A minibinder against a bacterial GST N-terminal domain-containing protein

This site asked a binder to cover exposed hydrophobic side chains while accommodating charges of both signs. The target, a bacterial GST N-terminal domain-containing protein, presented a helix on which greasy residues sat among glutamates, along with neighbouring segments bearing lysine and arginine. All structures and outcomes described here came from computational prediction, and none was tested experimentally.

Target sequence: MDLKVYYSHKPFWRAEVLRVSLFIGGIAFDDVRITMEEFEEVILTGKLRKSITIPFHQLPVLEVDGEIIGQTAGIARYCGKLSNLYPKDDLLASKVDQIIDTATDITNLVSPTVREKDKNIKRKMREKLTNKLLPRWFTYLEKILEKNKHSNWFVDNKMSIADIAIWRLLGWFKSGILEGVPTDISESYPKLNNIHTEVQKHPKVQEWMLKTYGKEI

Starting binder, 90 residues: GKMEKRAAEIALEVVQYFAEENGLDIETFNLVFNEVEEELDEKGTLLDKEELVELFREIAKKYFDKEMVDYIVKGFEFAFNLAMEVLKQQ

Backbone model:
């Protein structure tokens, strides 16, 4: 089975959930880091390297024996199944899926503020994120974790793609790239913040970061 | 002309999207993009490709060092050429 993950060099949750889950599972794959021109080609034409069709003109995509699959949640489930990081039980699988969908929802709350060109409007949008929207959603996630007693993970007592996705989503906030959003915003949510800690310290995740980036991300 | 102006507008949007997705200094990029958009609105239909690329370069130089200017101008010109190809098929 020939697996290729196509994305930029950025360790964003949408791609890292794929890359890291495959790496943890010992699944061989090509980690294809595209150029600016290749990204532009995808956005403008839906093609990569003039030949690979990218169905939604967006990355990441997974290539499986020449077949291209788009959309992060579906690809993450596929990678999670291959890597034993996705439950076989349907109810537990749905609990993983709801966390992946939540990562998308939170991303969609943040991304408009990144695109906003007016500094005053952007500042007010970032204030709403910091004071209202992120605390609301982090509270929801915290309560889910509180109900999953005796576990360090979102679902059952085993790490899954849900935990990996949230690890890098929180990494986005911790990076400092989102001006006006505190880098410690998740620290008021001890179980949620512990997801980041537990995934970050995982031996295979540490190995991945040092191998791929030469440092912790 | 009109097609070139439209291609420049598309290229600008794509370069902005790239900057956002790759964690480049989006606040500084937005200053460049706002200034370029203003110039395109005023006189974009009067400019050919070379003039549009030069417009982008001259504005980018106000905010970025030479290495970054060369990088993003290359991206802008590449996106412009692809946008022209797409527009000609319509």
């Amino acid at each position: 089975m020939d697996l290729k993950v196509y994305y930029s060099h950025k360790p964003f949750w949408r791609a890292e959930v794929l890359r890291v889950s495959l790496f943890i599972g010992g699944i061989a794959f090509d980690d294809v880091r595209i150029t600016m021109e290749e990204f532009e080609e995808v956005i403008l034409t839906g093609k990569l390297r003039k030949s690979i069709t990218i169905p939604f003109h967006q990355l990441p995509v997974l290539e499986v024996d020449g077949e291209i699959i788009g959309q992060t949640a579906g690809i993450a489930r596929y990678c999670g199944k291959l890597s034993n990081l996705y439950p076989k039980d349907d109810l537990l699988a749905s609990k993983v899926d709801q966390i992946i969908d939540t990562a998308t929802d939170i991303t969609n709350l943040v991304s408009p503020t990144v695109r906003e060109k007016d500094k005053n409007i952007k500042r007010k949008m970032r204030e709403k994120l910091t004071n209202k929207l992120l605390p609301r959603w982090f509270t929801y996630l915290e309560k889910i974790l509180e109900k999953n007693k005796h576990s360090n993970w979102f679902v059952d007592n085993k790490m899954s793609i849900a935990d990996i996705a949230i690890w890098r989503l929180l990494g986005w906030f911790k990076s400092g790239i989102l001006e006006g959003v505190p880098t410690d915003i998740s620290e008021s949510y001890p179980k949620l913040n512990n997801i980041h800690t537990e995934v970050q310290k995982h031996p295979k995740v540490q190995e991945w970061m040092l191998k791929t980036y030469g440092k912790e991300i | 002309g009109k097609m070139e102006k439209r291609a420049a507008e598309i290229a600008l949007e794509v370069v902005q999207y790239f900057a956002e997705e790759n964690g480049l200094d989006i606040e500084t990029f937005n200053l460049v993009f706002n200034e370029v958009e203003e110039e395109l609105d005023e006189k974009g239909t009067l400019l050919d490709k070379e003039e549009l690329v030069e417009l982008f370069r001259e504005i980018a130089k106000k905010y970025f060092d030479k290495e970054m200017v060369d990088y993003i101008v290359k991206g802008f010109e590449f996106a412009f050429n692809l946008a022209m190809e797409v527009l000609k098929q319509q």

In the starting model, binder helix 1 laid Val14, Val15, Tyr17 and Phe18 across the target's Met36, Phe39, Ile43 and Leu44, while helix 4 met the same target helix through Tyr71, Lys74, Phe78 and Leu82. Binder Glu20 paired with target Arg115, and binder helix 2 lay against target Val114 and Lys117. Each round was compared with the baseline, the best design up to that point.

Round 1. F18L/F76L/F78L/A83I ranked far worse than the starting design, and the binder could no longer be placed reliably. Binder Phe18 had rested on target Met36 and Phe39, and Phe78 on target Glu37, whereas the other two positions only grazed the surface. Shrinking two interface aromatics probably cost packing, though no single mutation could be blamed.

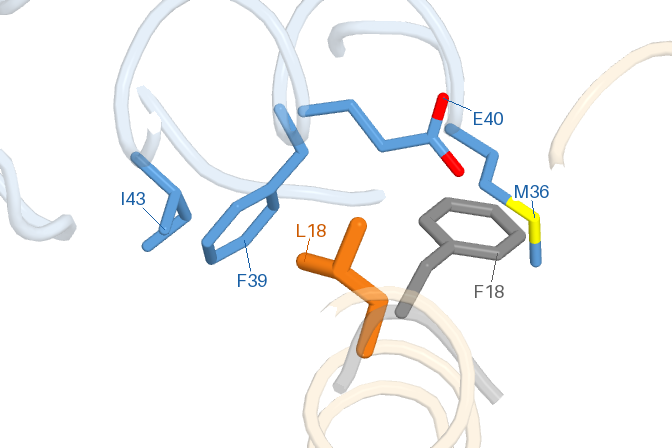
F18L beside target Met36, Phe39, Glu40 and Ile43, with the old side chain in gray, the new one in orange and target residues in blue. Dashes in these pictures mark polar contacts in a single prediction; the discussion ignores those that don't recur across predictions.

Round 2. With F18Q/E21N/K74H, the modelled interaction became much weaker and no dependable pose emerged. Three kinds of contact were at stake: Phe18's hydrophobic packing, Glu21's backbone hydrogen bond with target Lys10, and Lys74's salt bridge to target Glu37. A polar glutamine would be a poor cover for the target's methionine and phenylalanine, but its share of the loss was not isolated.

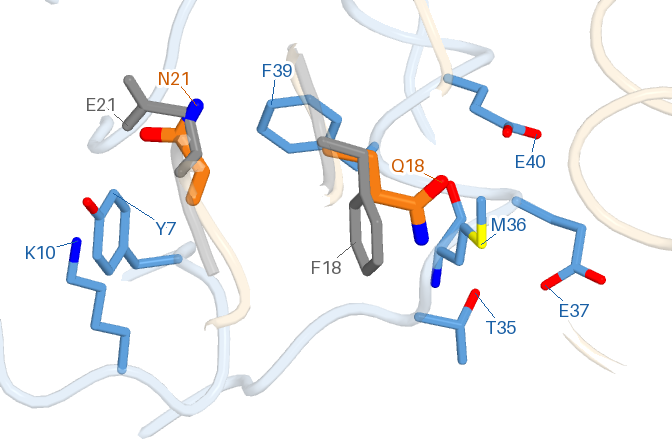
F18Q/E21N laid onto the earlier pose, near target Tyr7, Lys10, Met36 and Phe39.

Round 3. E21D left the ranking about the same and was not kept. The shorter acid on helix 1 preserved both the backbone hydrogen bond with target Lys10 and the contact with target Phe39, although binder Val15 slipped off target Met36. Glutamate's extra methylene seemed dispensable in this setting.

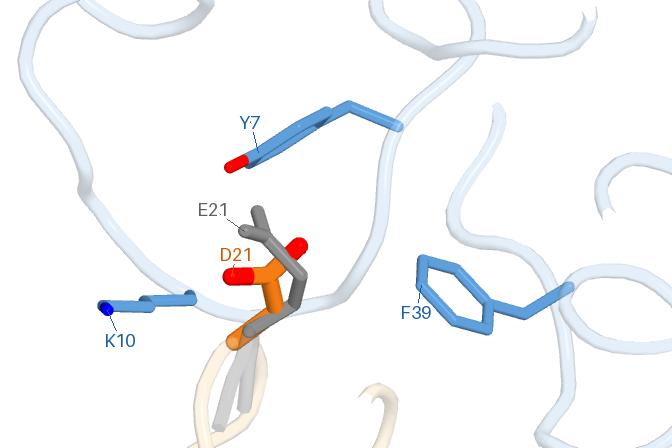
E21D with target Tyr7, Lys10 and Phe39.

Round 4. I10V/V15R/E20D/E21Y was predicted to impair binding severely, leaving the binder's position uncertain. These helix 1 mutations trimmed the peripheral Ile10, put a charge where Val15 had met target Met36, shortened the acid paired with target Arg115, and introduced a bulky ring near target Lys10 and Phe39. Either a buried charge or crowding could have contributed.

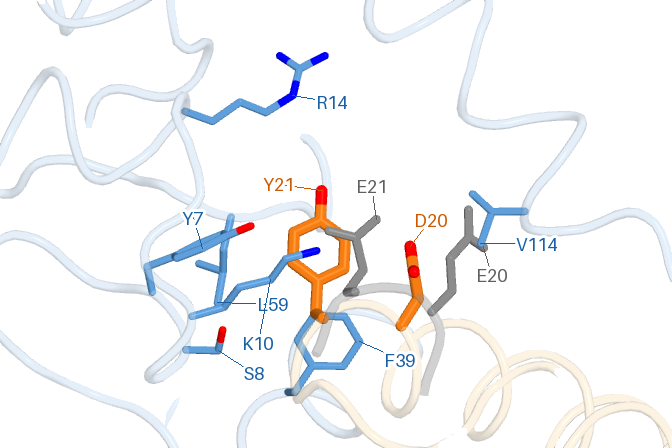
E20D/E21Y superimposed on the earlier pose, with target Tyr7, Ser8, Lys10, Phe39 and Val114.

Round 5. Y71D ranked far below the baseline and gave no convincing complex. Tyr71, on binder helix 4, had leaned against target Met36. Aromatic rings suit methionine's polarizable side chain, whereas aspartate offers little nonpolar surface and would bring negative charge toward an already acidic helix.

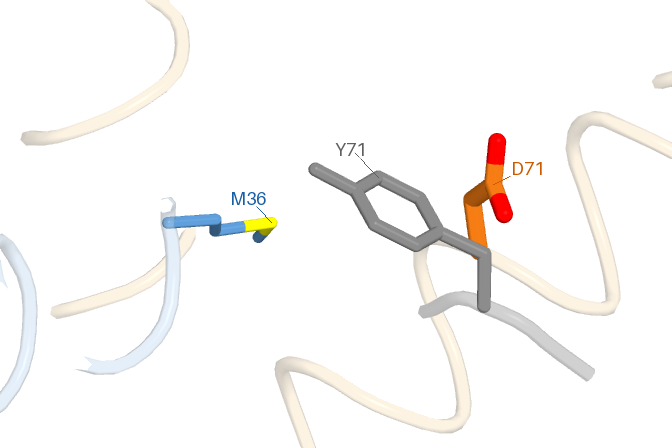
Y71D next to target Met36.

Round 6. Y17F/N22G/Y71W/L82T made no appreciable difference, so the starting design remained the baseline. Phe17 still covered target Phe39 and Ile43 and also reached Arg115, while Trp71 stayed on target Met36, suggesting that another aromatic could serve there. Gly22 gave up a hydrogen bond to target Ser8, and Thr82 retained target Leu44 but lost Glu41. Binder Lys74 also lost its salt bridge, but new polar contacts with target Val114, Arg115 and Arg126 may have compensated.

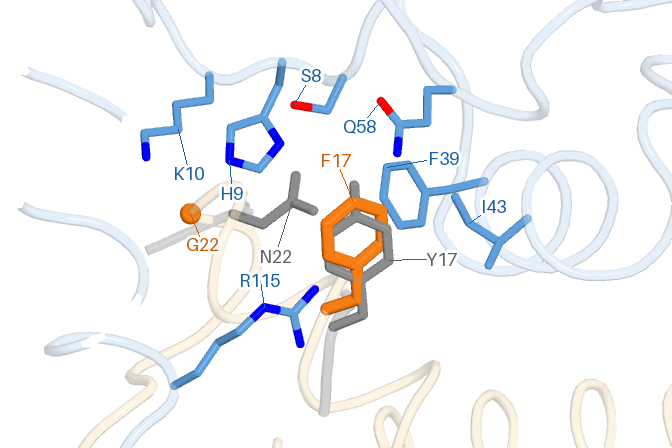
Y17F/N22G among target Ser8, His9, Lys10, Phe39, Ile43 and Arg115.

Round 7. G23D was predicted to improve binding and became the baseline. Glycine in the loop between binder helices 1 and 2 had scarcely reached target Lys10 and Ile177. Aspartate contacted both and formed a salt bridge with the lysine, apparently putting an underused position to work against a nearby positive charge.

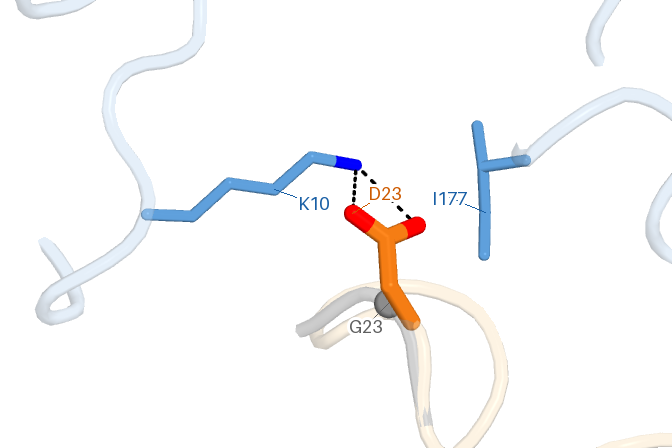
G23D with target Lys10 and Ile177.

Round 8. Y17R/F18W/F78R strengthened the modelled interaction, and all three mutations were carried forward. The larger ring of Trp18 kept target Met36 and Phe39 and extended to Ile34 and Thr35. Arg78 stayed against target Glu37 and added a salt bridge to Glu40, while Arg17 preserved the packing on target Phe39 and Ile43, presumably through its aliphatic stem. Elsewhere, binder Gln16 and Glu21 gained hydrogen bonds, while Asn22 and Lys74 lost their contacts. Broader aromatic coverage and better charge pairing were both plausible causes.

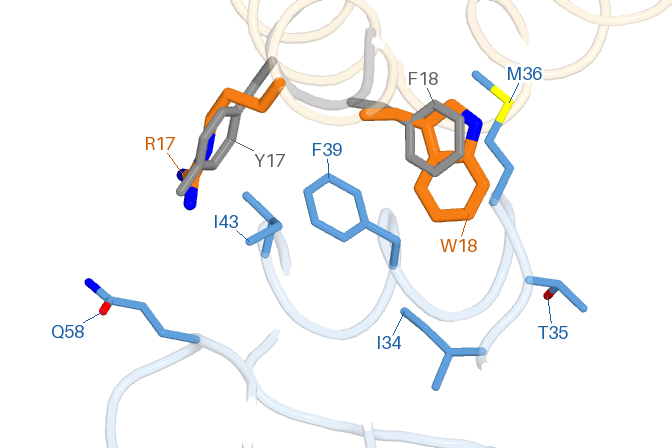
Y17R/F18W against target Ile34, Thr35, Met36, Phe39 and Ile43.

Round 9. N30I/F33I/Y71V ranked much worse, with no trustworthy placement of the binder. Asn30 and Phe33 on helix 2 had both touched target Lys117, and Tyr71 had covered target Met36. Losing that ring echoed round 5, although three new β-branched residues might also have destabilized the helices.

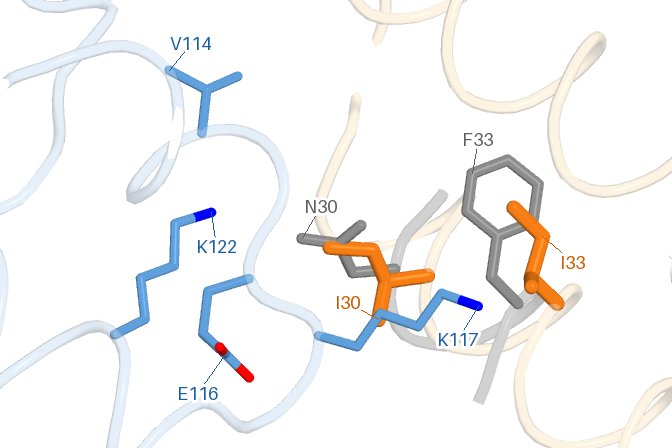
N30I/F33I near target Val114, Glu116, Lys117 and Lys122.

Round 10. L12A/A19F/F33L/L46E ranked better and was adopted as the baseline. Leu33 lay against target Lys117 just as phenylalanine had, and the other three positions made no persistent target contact before or after. The contacts did not explain the gain, which may have arisen within the binder's own fold.

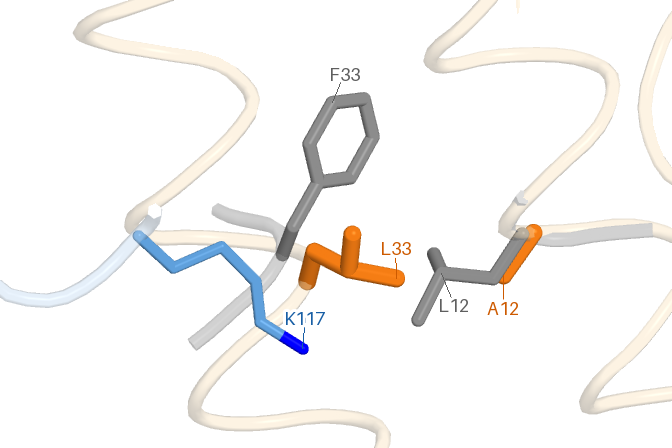
L12A/F33L, shown with target Lys117.

Round 11. D23P weakened the modelled interaction sharply. Proline in the binder loop still touched target Lys10 but could not form the salt bridge, and binder Asn34 lost its hydrogen bond to the backbone of target Lys117. New contacts with target Arg126 and Val114 did not make up the difference. Together with round 7, this argued for an acid here, though proline may also have distorted the loop.

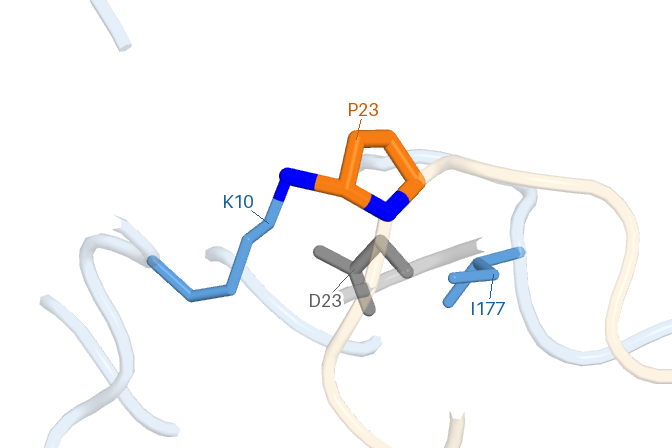
D23P beside target Lys10 and Ile177.

Round 12. A79L was expected to impair binding greatly, and the model found no reliable arrangement of the two proteins. Ala79 on binder helix 4 had sat directly against target Glu40. Most likely, a space that accommodated a methyl group had no room for leucine.

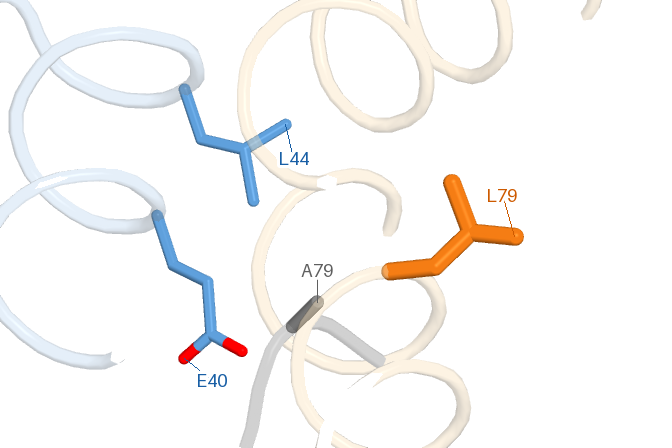
A79L laid onto the earlier pose, with target Glu40 and Leu44.

Round 13. E20D/N34M/R78W ranked worse than the baseline. Asp20 kept the salt bridge to target Arg115 and added one to Lys10. However, Met34 lost the hydrogen bond to the target Lys117 backbone and most of its contact there, and Trp78 remained against target Glu37 and Glu40 without a salt bridge. Those polar losses plausibly outweighed the gains, though the effects were not separated.

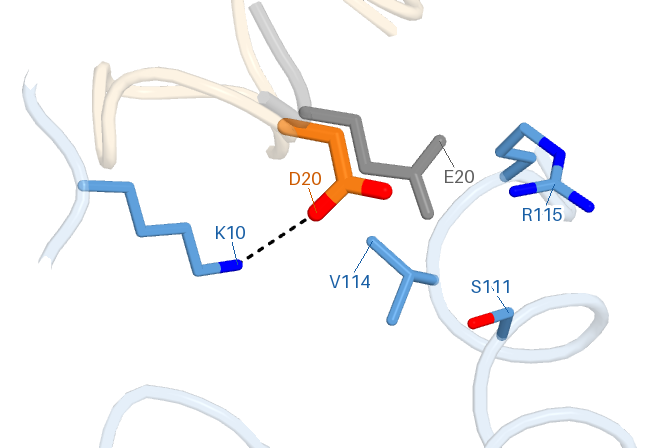
E20D among target Lys10, Ser111, Val114 and Arg115.

Round 14. After L33Y, predicted binding was essentially unchanged, and leucine stayed. Tyrosine rested on target Lys117, as leucine and phenylalanine had before it. This helix 2 position seemed able to meet the lysine with either an aliphatic or an aromatic surface.

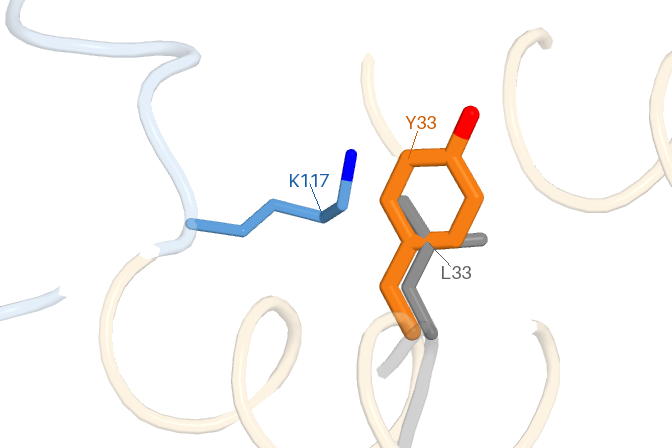
L33Y next to target Lys117.

Round 15. E27D ranked about level with the baseline and was not retained. The shorter acid on helix 2 kept its salt bridge to target Lys122, but lost the accompanying packing and sat near the like charge of target Glu179. Preserving the ion pair may have been enough.

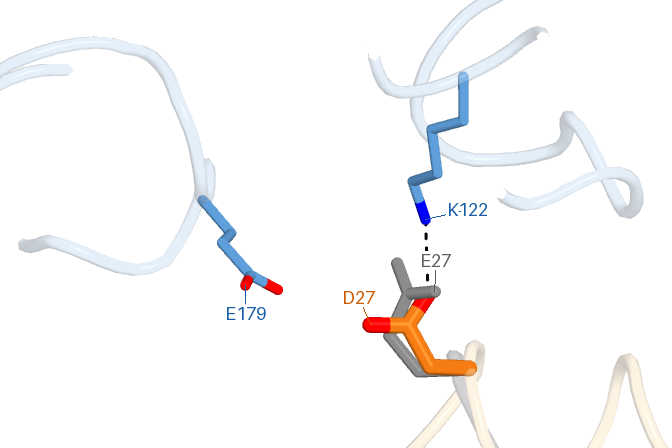
E27D with target Lys122 and Glu179.

Round 16. E21D/L33Y/G75M made the modelled interaction far weaker. Asp21 lost the hydrogen bond that Glu21 by now made to target Tyr7, while Tyr33 stayed on target Lys117. On helix 4, Met75 pressed against target Met36 and Glu40, which glycine had only brushed, and binder Val15 and Ala79 lost their contacts with those residues. Since E21D and L33Y had each been neutral alone, crowding by methionine was a reasonable suspect, although E21D had been tested on an earlier baseline without the Tyr7 bond.

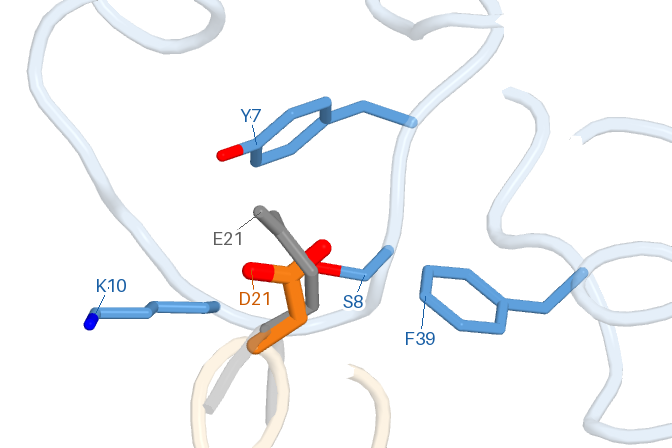
E21D near target Tyr7, Ser8, Lys10 and Phe39.

Round 17. I10V had no clear effect on the ranking, and the baseline stood. Both side chains only skimmed target Leu44 from binder helix 1, so removing one carbon probably changed little at the interface.

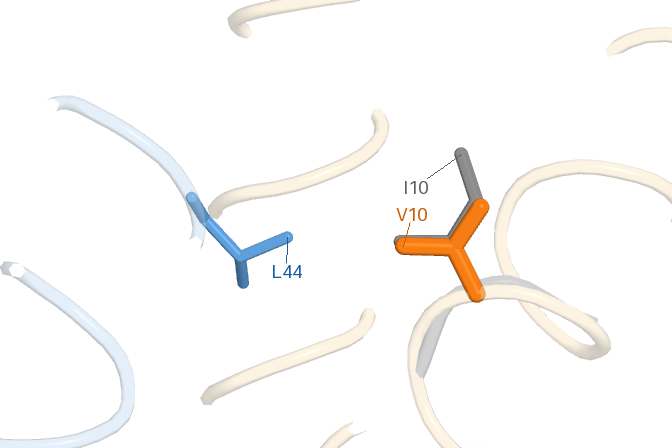
I10V beside target Leu44.

The best design was the one from round 10, carrying L12A/Y17R/F18W/A19F/G23D/F33L/L46E/F78R. It ranked far better than the start, and its interface was predicted with confidence.

Final sequence: GKMEKRAAEIAAEVVQRWFEENDLDIETFNLVLNEVEEELDEKGTELDKEELVELFREIAKKYFDKEMVDYIVKGFERAFNLAMEVLKQQ

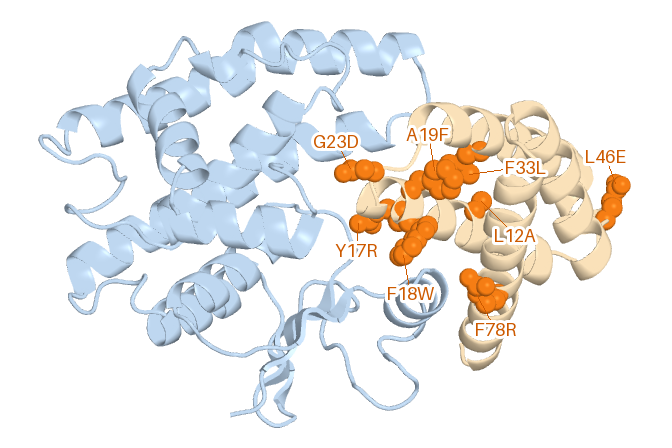
The whole final complex, with the target in pale blue, the binder in pale orange and side chains that differ from the start as orange spheres.

Overall, the predictions favored a binder that covered the target's hydrophobic patch and paired the charges around it. Aromatics at binder positions 18 and 71, supported by Val14 and Val15, covered target Met36 and Phe39. The evidence was most direct at position 71, since position 18 never changed alone. Toward target Glu40, the favored arrangement was an arginine at 78, adopted alongside other mutations, with small residues at 75 and 79.

Facing the target's basic residues, the best model placed acids: binder Asp23 against target Lys10, the one gain traced to a single mutation, and binder Glu20, Glu27 and Glu37 against target Arg115, Lys122 and Lys117, respectively. Binder Gln16, Glu21 and Asn34 supplied hydrogen bonds, while positions 10, 27 and 33 tolerated the modest substitutions tried singly. The predictions argued against an acid at 71, proline at 23 and bulk at 79 and, less certainly, against bulk at 75 or removing the ring at 18.